# Reshaping a nanobody against the exodeoxyribonuclease 7 small subunit

The target is the small subunit of exodeoxyribonuclease 7, an enzyme that degrades single-stranded DNA, here from the Bacteroidota/Chlorobiota group.

The site is almost entirely helical. One stretch runs from S9 to T23 and carries the basic K15, R16 and K19. Another, from D33 to E47, mixes acidic residues with L37, H43 and L44.

Target sequence: MSKKEQKNSFESSLKRLEKIVETLEQGEVSLEDSLSLFEEGIHLSKECLETLNKAELKIKQLTKNLNGKFQLTDFEEQ

Starting nanobody, numbered sequentially along the chain: QVQLVESGGGLVQVGGSLRLSCVVSGSIDDDYSMGWYRQAPGKRREMVADIYSSGSTKYAGSVKGRFTISRDNAKKTSYLQMNNVKPEDTGVYYCRLMLNGVYWGQGTQVTVSS

Structure prediction before any mutation:
Amino acid sequence: MSKKEQKNSFESSLKRLEKIVETLEQGEVSLEDSLSLFEEGIHLSKECLETLNKAELKIKQLTKNLNGKFQLTDFEEQ
Amino acid sequence: QVQLVESGGGLVQVGGSLRLSCVVSGSIDDDYSMGWYRQAPGKRREMVADIYSSGSTKYAGSVKGRFTISRDNAKKTSYLQMNNVKPEDTGVYYCRLMLNGVYWGQGTQVTVSS
């Protein structure tokens, strides 16, 4: 999934989560509907957490590559 | 105001394929999830597949590998591609929309014949 597609998916999940929370806070839906919406919210929350974990790991990898590249470039160019 | 219209149901032979469509009518944004449920006579309505606003999917174990749910956000449409159908897939298939509540379509009959 491209960076742009993954960001759009993450934003879509956050927007949907916000709507679910607003709907549940209003308290105007049946218990059955509330459970369905809550279950959807749990699924989307897990997806958001997985995306953040993947982003964190990628940032750590890029930082490590940058440090190695900077050190190697300075050494080789001398 | 918000209505769901299913189409594509009918008679299909065992091992065959069928594609169901569900169109959301009305003005809604893209912050919704959709799904398909089914009900055989005398049985409870059961989940078949869900597709979330993120595009991720979830399937009932009985249909994994045979059915595929997809969505077209521009058309506000969900599709259920049913492949390698079995007699136990017979039933009324209902489109479900999760928006500011849960909305159901009228259902479309799928009959798998041997």
């Amino acid at each position: 999934m491209s960076k742009k597609e993954q960001k759009n998916s993450f934003e879509s999940s956050l927007k949907r989560l916000e709507k679910i929370v607003e709907t549940l806070e209003q308290g105007e839906v049946s218990l059955e509907d509330s459970l369905s919406l809550f279950e959807e919210g749990i699924h989307l929350s897990k997806e958001c957490l997985e995306t953040l974990n993947k982003a964190e790991l990628k940032i750590k990898q890029l930082t490590k590559n940058l440090n190695g590249k900077f050190q190697l470039t300075d050494f080789e160019e001398q | 105001q918000v209505q769901l219209v299913e189409s594509g149901g009918g008679l299909v032979q065992v091992g065959g394929s069928l594609r169901l469509s569900c169109v959301v009518s009305g003005s809604i944004d893209d912050d919704y999830s959709m799904g398909w449920y089914r009900q055989a006579p005398g049985k409870r309505r059961e989940m078949v597949a869900d597709i979330y606003s993120s595009g991720s999917t979830k399937y009932a174990g009985s249909v994994k590998g045979r059915f595929t749910i997809s969505r077209d956000n521009a058309k506000k449409t969900s599709y259920l591609q049913m492949n390698n159908v079995k007699p136990e897939d017979t039933g009324v298939y209902y489109c479900r929309l999760m928006l500011n509540g849960v909305y159901w379509g009228q259902g479309t009959q799928v009959t798998v014949s041997s």

All structures and effects on binding here come from computer predictions, not measurements. Each mutant is built on, and compared with, the best design so far: the incumbent.

## D31T and S54T

Problem: Binder D31, in CDR1, rests on target K15 and makes a backbone hydrogen bond with R16. In CDR2, S54 hydrogen-bonds to target S9 and E47. Can threonine replace both?

Solution: Predicted affinity falls, and the mutant finds no reliable placement. Threonine's branch may crowd either position.

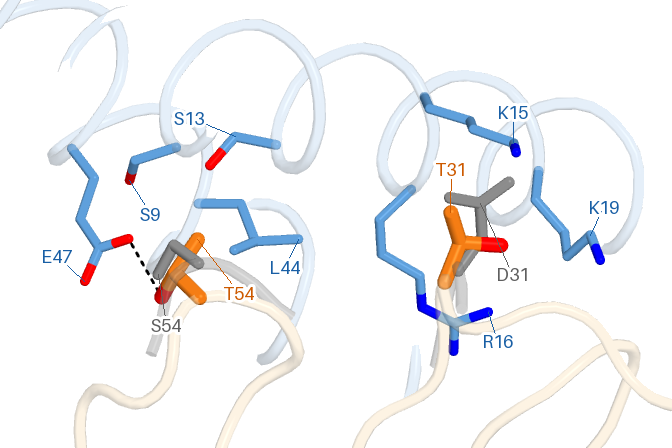
D31T and S54T near target K15, R16, S9 and E47, with old side chains gray, new ones orange and target residues blue. Each close-up shows one of several predicted models, with close polar atoms joined by dashes; the text follows the consensus of the predictions, so the two can differ.

## S53K

Problem: Binder S53, in CDR2, lies against target R16. What does lysine do here?

Solution: It underperforms in silico, leaving the binding geometry uncertain. A long, positive side chain is probably a poor neighbor for arginine.

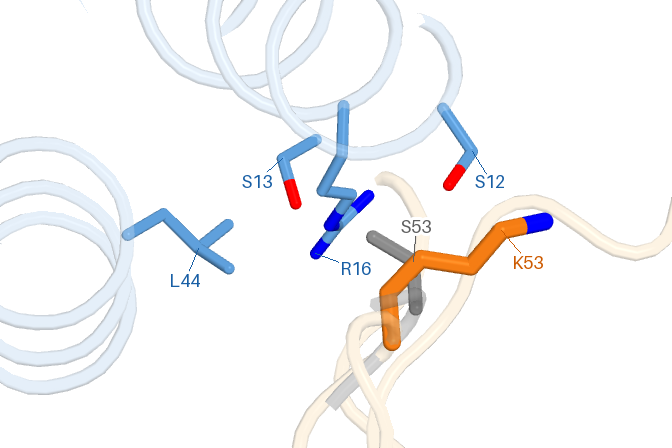
S53K with target S12, S13, R16 and L44.

## M98H

Problem: Binder M98, in CDR3, touches target E40 and makes a backbone hydrogen bond with R16. How does histidine compare?

Solution: Predicted affinity rises, making this the incumbent. H98 keeps the backbone bond, hydrogen-bonds to target S36 and E40, and nestles against both and L37, though binder S53 eases off R16. A compact polar ring likely suits this mixed patch better than methionine.

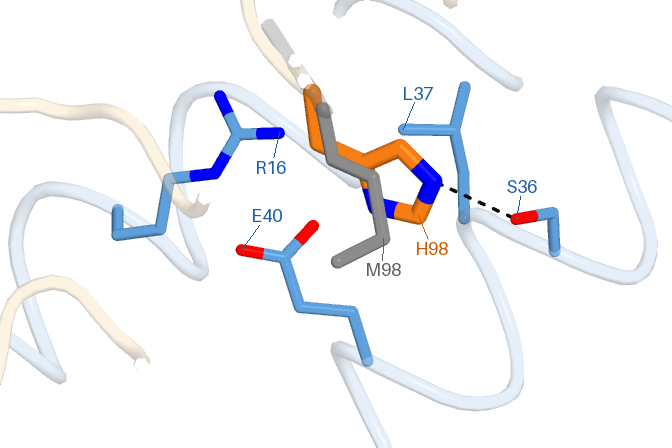
M98H with target R16, S36, L37 and E40.

## S53G and V102I

Problem: Binder S53 now only grazes target S12, S13 and R16, while V102, in CDR3, sits on target D33 and L37. What if the first shrinks and the second grows?

Solution: The pair is computed to be strongly unfavorable, with no dependable docking. Glycine may loosen CDR2, or isoleucine may overfill its spot.

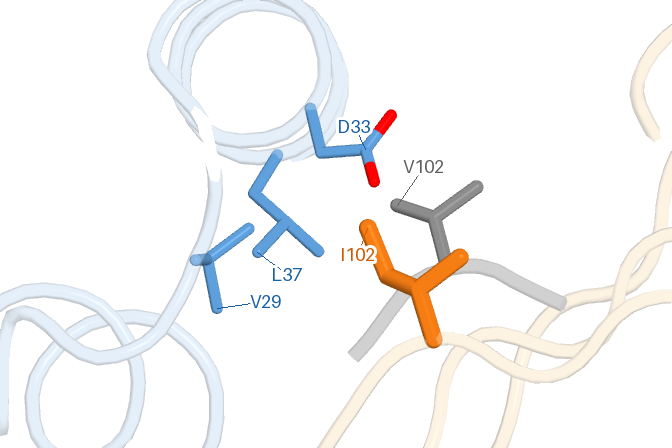
V102I with target V29, D33 and L37.

## S33N and S56F

Problem: Binder S33, in CDR1, hydrogen-bonds to target E40, and S56, in CDR2, to target H43 and E47. Is there room for larger residues?

Solution: Predicted affinity falls sharply, and no clear arrangement emerges. Phenylalanine cannot reproduce serine's side-chain hydrogen bonds, a plausible cause, though asparagine may contribute.

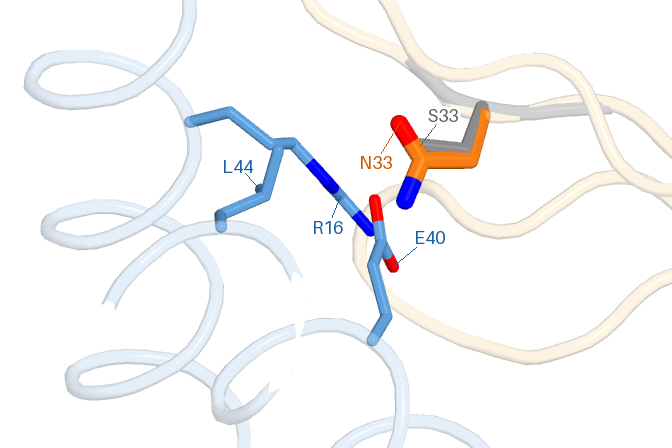
S33N laid onto the earlier design's pose, with target R16, E40 and L44.

## S54R and S56G

Problem: Binder S54 touches target S9 and bonds to E47, while S56 bonds to H43 and E47. Can arginine and glycine take over?

Solution: This mutant underperforms badly in silico and has no convincing placement. Arginine could in principle pair with glutamate, but removing both hydroxyls probably costs more.

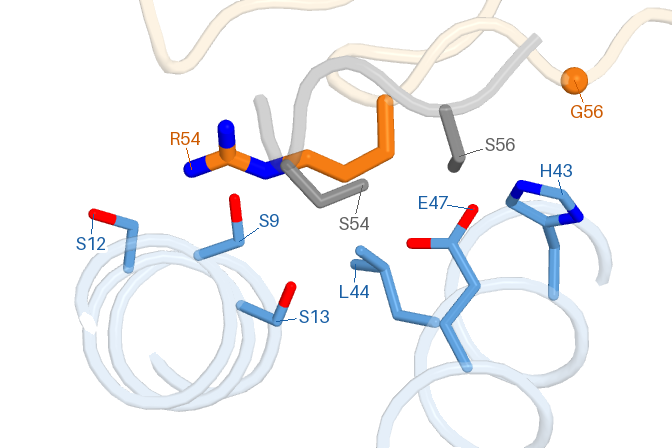
S54R and S56G with target S9, H43, L44 and E47.

## S53G and S56R

Problem: Binder S53 brushes target S12, S13 and R16, and S56 links target H43 and E47. How does glycine fare with arginine at 56?

Solution: The combination is predicted to be very damaging, and the complex is again uncertain. Arginine may overshoot a spot sized for serine, but the glycine could also be responsible.

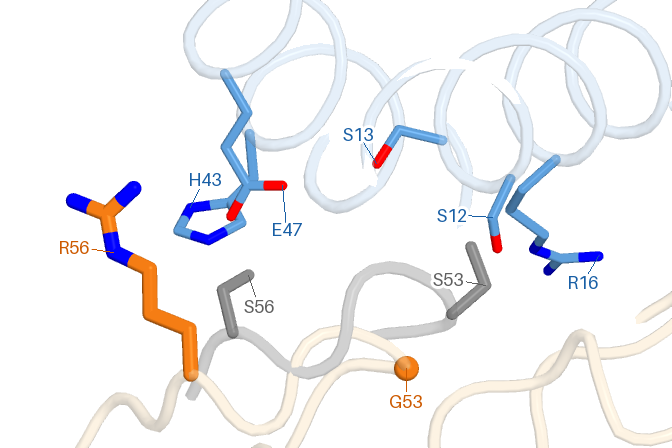
S56R and S53G with target S12, S13, R16, H43 and E47.

## S33Y and L99Y

Problem: Binder S33 hydrogen-bonds to target E40, and L99, in CDR3, holds target R16 through a backbone bond. What do two tyrosines bring?

Solution: They outperform in silico, and both carry forward. Y33 leans on E40 without the hydrogen bond, and Y99 keeps the backbone bond. Binder D31 gains contact with target R16, binder K58 trades a salt bridge with target E39 for contact with H43, and H98 loses its bond to target S36. Broader packing may explain the gain, but neither tyrosine is tested alone.

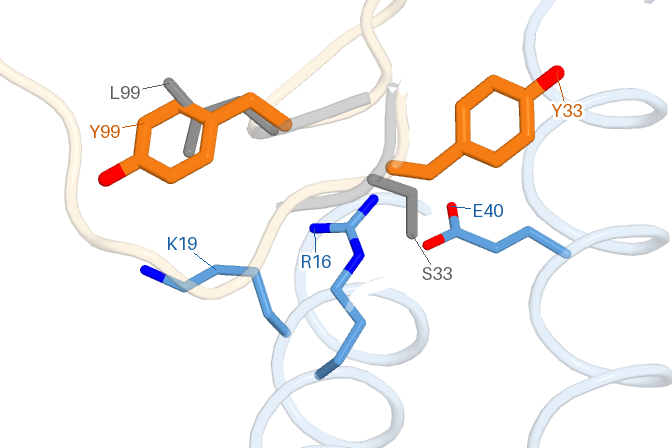
L99Y and S33Y with target R16, K19 and E40.

## S56T

Problem: Binder S56 hydrogen-bonds to target H43 and E47. What does an added methyl group do?

Solution: Predicted affinity falls. T56 still bonds to E47 and presses against it, but the H43 bond disappears, as do binder K58's contact with H43 and D31's backbone bond to target R16. Bridging both partners seems to need serine's small hydroxyl side chain.

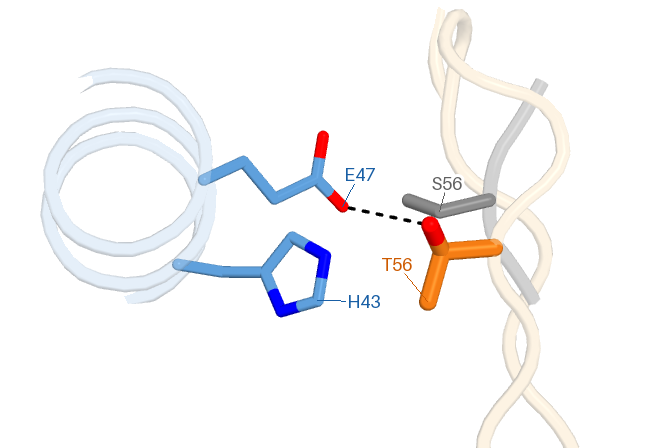
S56T with target H43 and E47.

## N100K

Problem: Binder N100, in CDR3, only skims target T23. What happens with lysine?

Solution: The change is computed to be highly unfavorable, with no trustworthy docking. So faint a contact does not explain that, though repulsion from the target's basic stretch might.

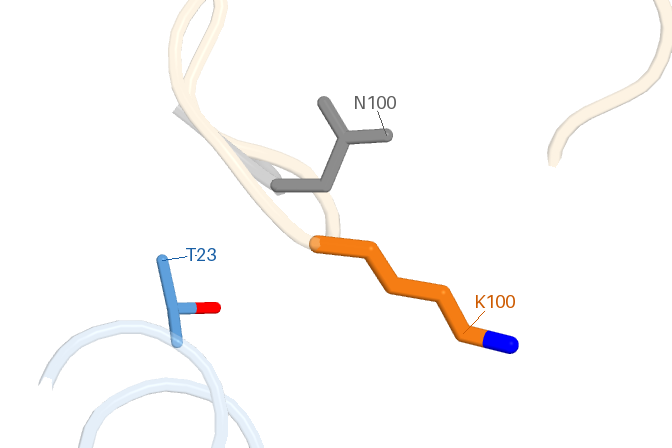
N100K with target T23.

## S53V

Problem: Binder S53 sits just at the reach of target S12, S13, R16 and L44. How does valine fit?

Solution: It is predicted to be advantageous and joins the incumbent. V53 packs against all four, and binder D31 gains a salt bridge with target K19. A short, nonpolar side chain apparently fills a hollow that serine underfills and lysine does not suit.

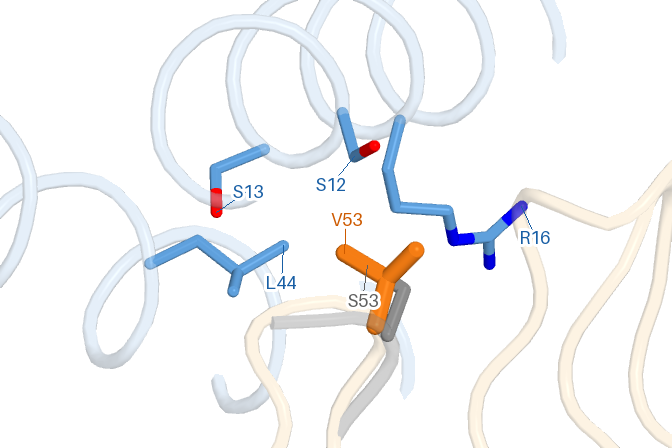
S53V with target S12, S13, R16 and L44.

## N100D

Problem: Binder N100 still has only a glancing contact with target T23. Does a negative charge matter?

Solution: Aspartate is predicted to be tolerated, with no real gain, so N100 stays. D100 is just as peripheral, and binder D31 loses its packing against target K19. Lysine's trouble here may therefore be its length or positive charge.

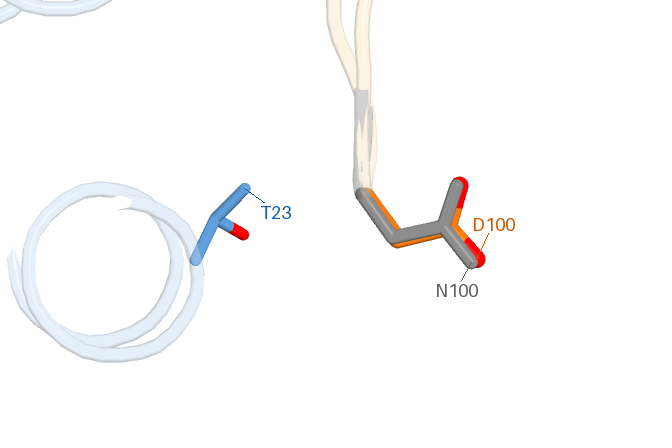
N100D with target T23.

## H98W

Problem: Binder H98 contacts target S36 and L37, hydrogen-bonds to E40 and makes a backbone bond with R16. What about a bigger ring?

Solution: Predicted affinity falls steeply. The nanobody docks differently, with W98 bonding to the backbone of target S36 and lying across E39, E40 and H43. Tryptophan is probably too large for the space histidine occupies.

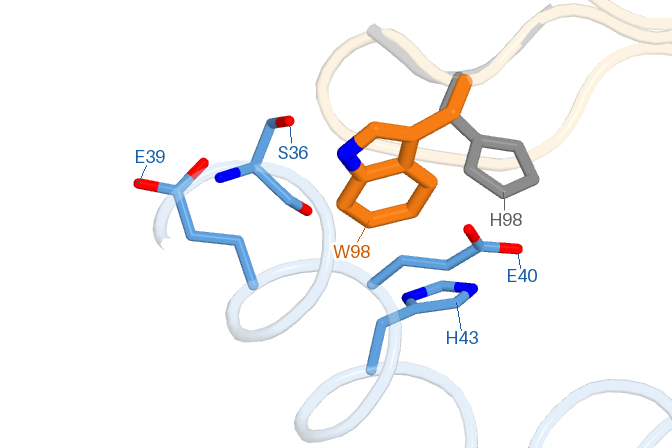
H98W with target S36, E39, E40 and H43, the old binder laid onto the new pose.

## S54L and Y99D

Problem: Binder S54 bonds to target E47. Y99 makes a backbone bond with target R16 and now also rests on and hydrogen-bonds to K19. Can leucine and aspartate substitute?

Solution: The mutant underperforms by a wide margin in silico. L54 finds no lasting partner, D99 has only a backbone bond to K19, and binder D31 lets go of target K15 and R16. An acid near basic residues apparently cannot offset the combined losses.

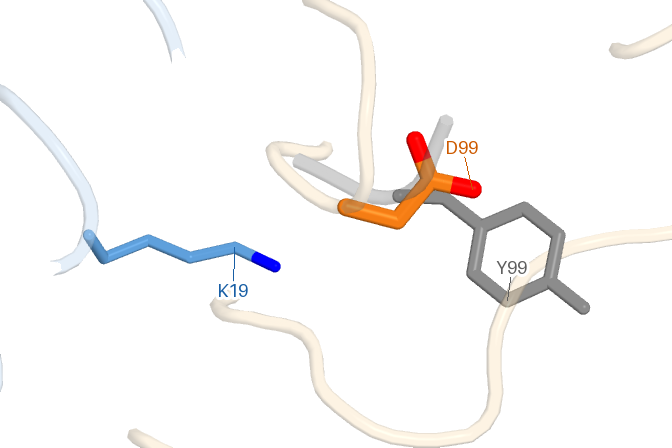
Y99D with target K19, the old binder laid onto the new pose.

## Y52M and S54Y

Problem: Binder Y52, in CDR2, spans target E40, H43 and L44, while S54 bonds to E47. What if methionine takes 52 and tyrosine moves to 54?

Solution: This is predicted to be severely damaging, with no well-defined complex. Losing a flat packing surface or crowding position 54 could each be the cause.

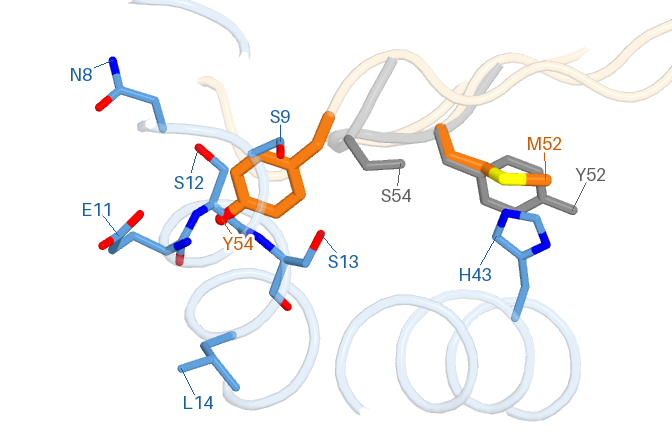
S54Y and Y52M laid onto the earlier design's pose, with target S9, S12, S13 and H43.

## D31S and R96N

Problem: Binder D31 contacts target K15, R16 and K19, with a backbone bond to R16 and a salt bridge to K19. R96, in CDR3, hydrogen-bonds to target S36. What follows from removing both charges?

Solution: Predicted affinity rises, and both changes are kept. S31 retains only the backbone bond and packing with R16, and N96 has no consistent target contact. The contacts do not explain the gain, and neither change can be credited alone.

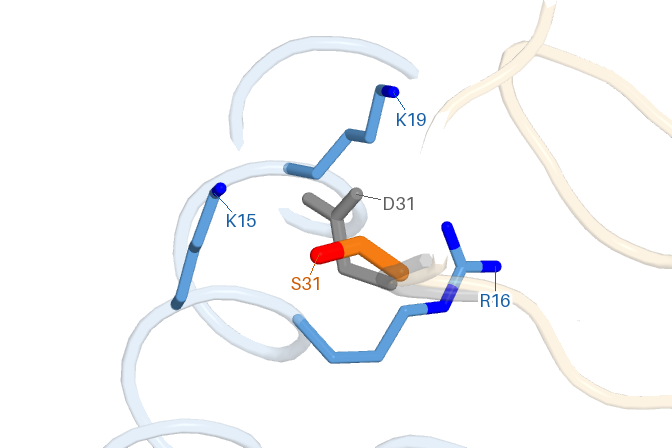
D31S with target K15, R16 and K19.

## The resulting design

The best design carries D31S, S33Y, S53V, R96N, M98H and L99Y. It far outperforms the start in silico, with a confidently modelled interface.

Final sequence: QVQLVESGGGLVQVGGSLRLSCVVSGSIDDSYYMGWYRQAPGKRREMVADIYVSGSTKYAGSVKGRFTISRDNAKKTSYLQMNNVKPEDTGVYYCNLHYNGVYWGQGTQVTVSS

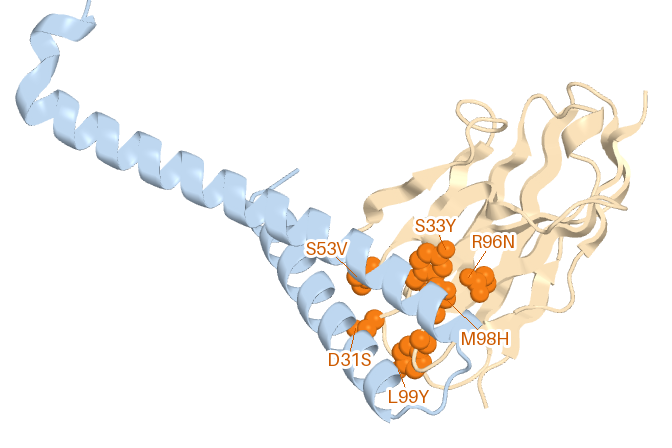
The final complex, with the target pale blue, the binder pale orange and changed side chains as orange spheres.

## What this target wants

The predictions favor a binder that holds target R16 through backbone hydrogen bonds at 31, 98 and 99, and surrounds target E40 with rings: Y33, Y52 and a compact, polar H98. A small hydrophobic residue at 53 packs against target S12, R16 and L44, while V102 covers target D33 and L37.

They also favor serines at 54 and 56 for bonding to target E47, with S56 also reaching H43. The evidence is firmer at 56, since 54 only changes in pairs. Binder D29 and Y99 engage target K19.

The modelling argues against lysine at 53 or 100, tryptophan at 98, and even threonine at 56. Snug fit and well-placed hydrogen bonds appear to count for more here than added charge.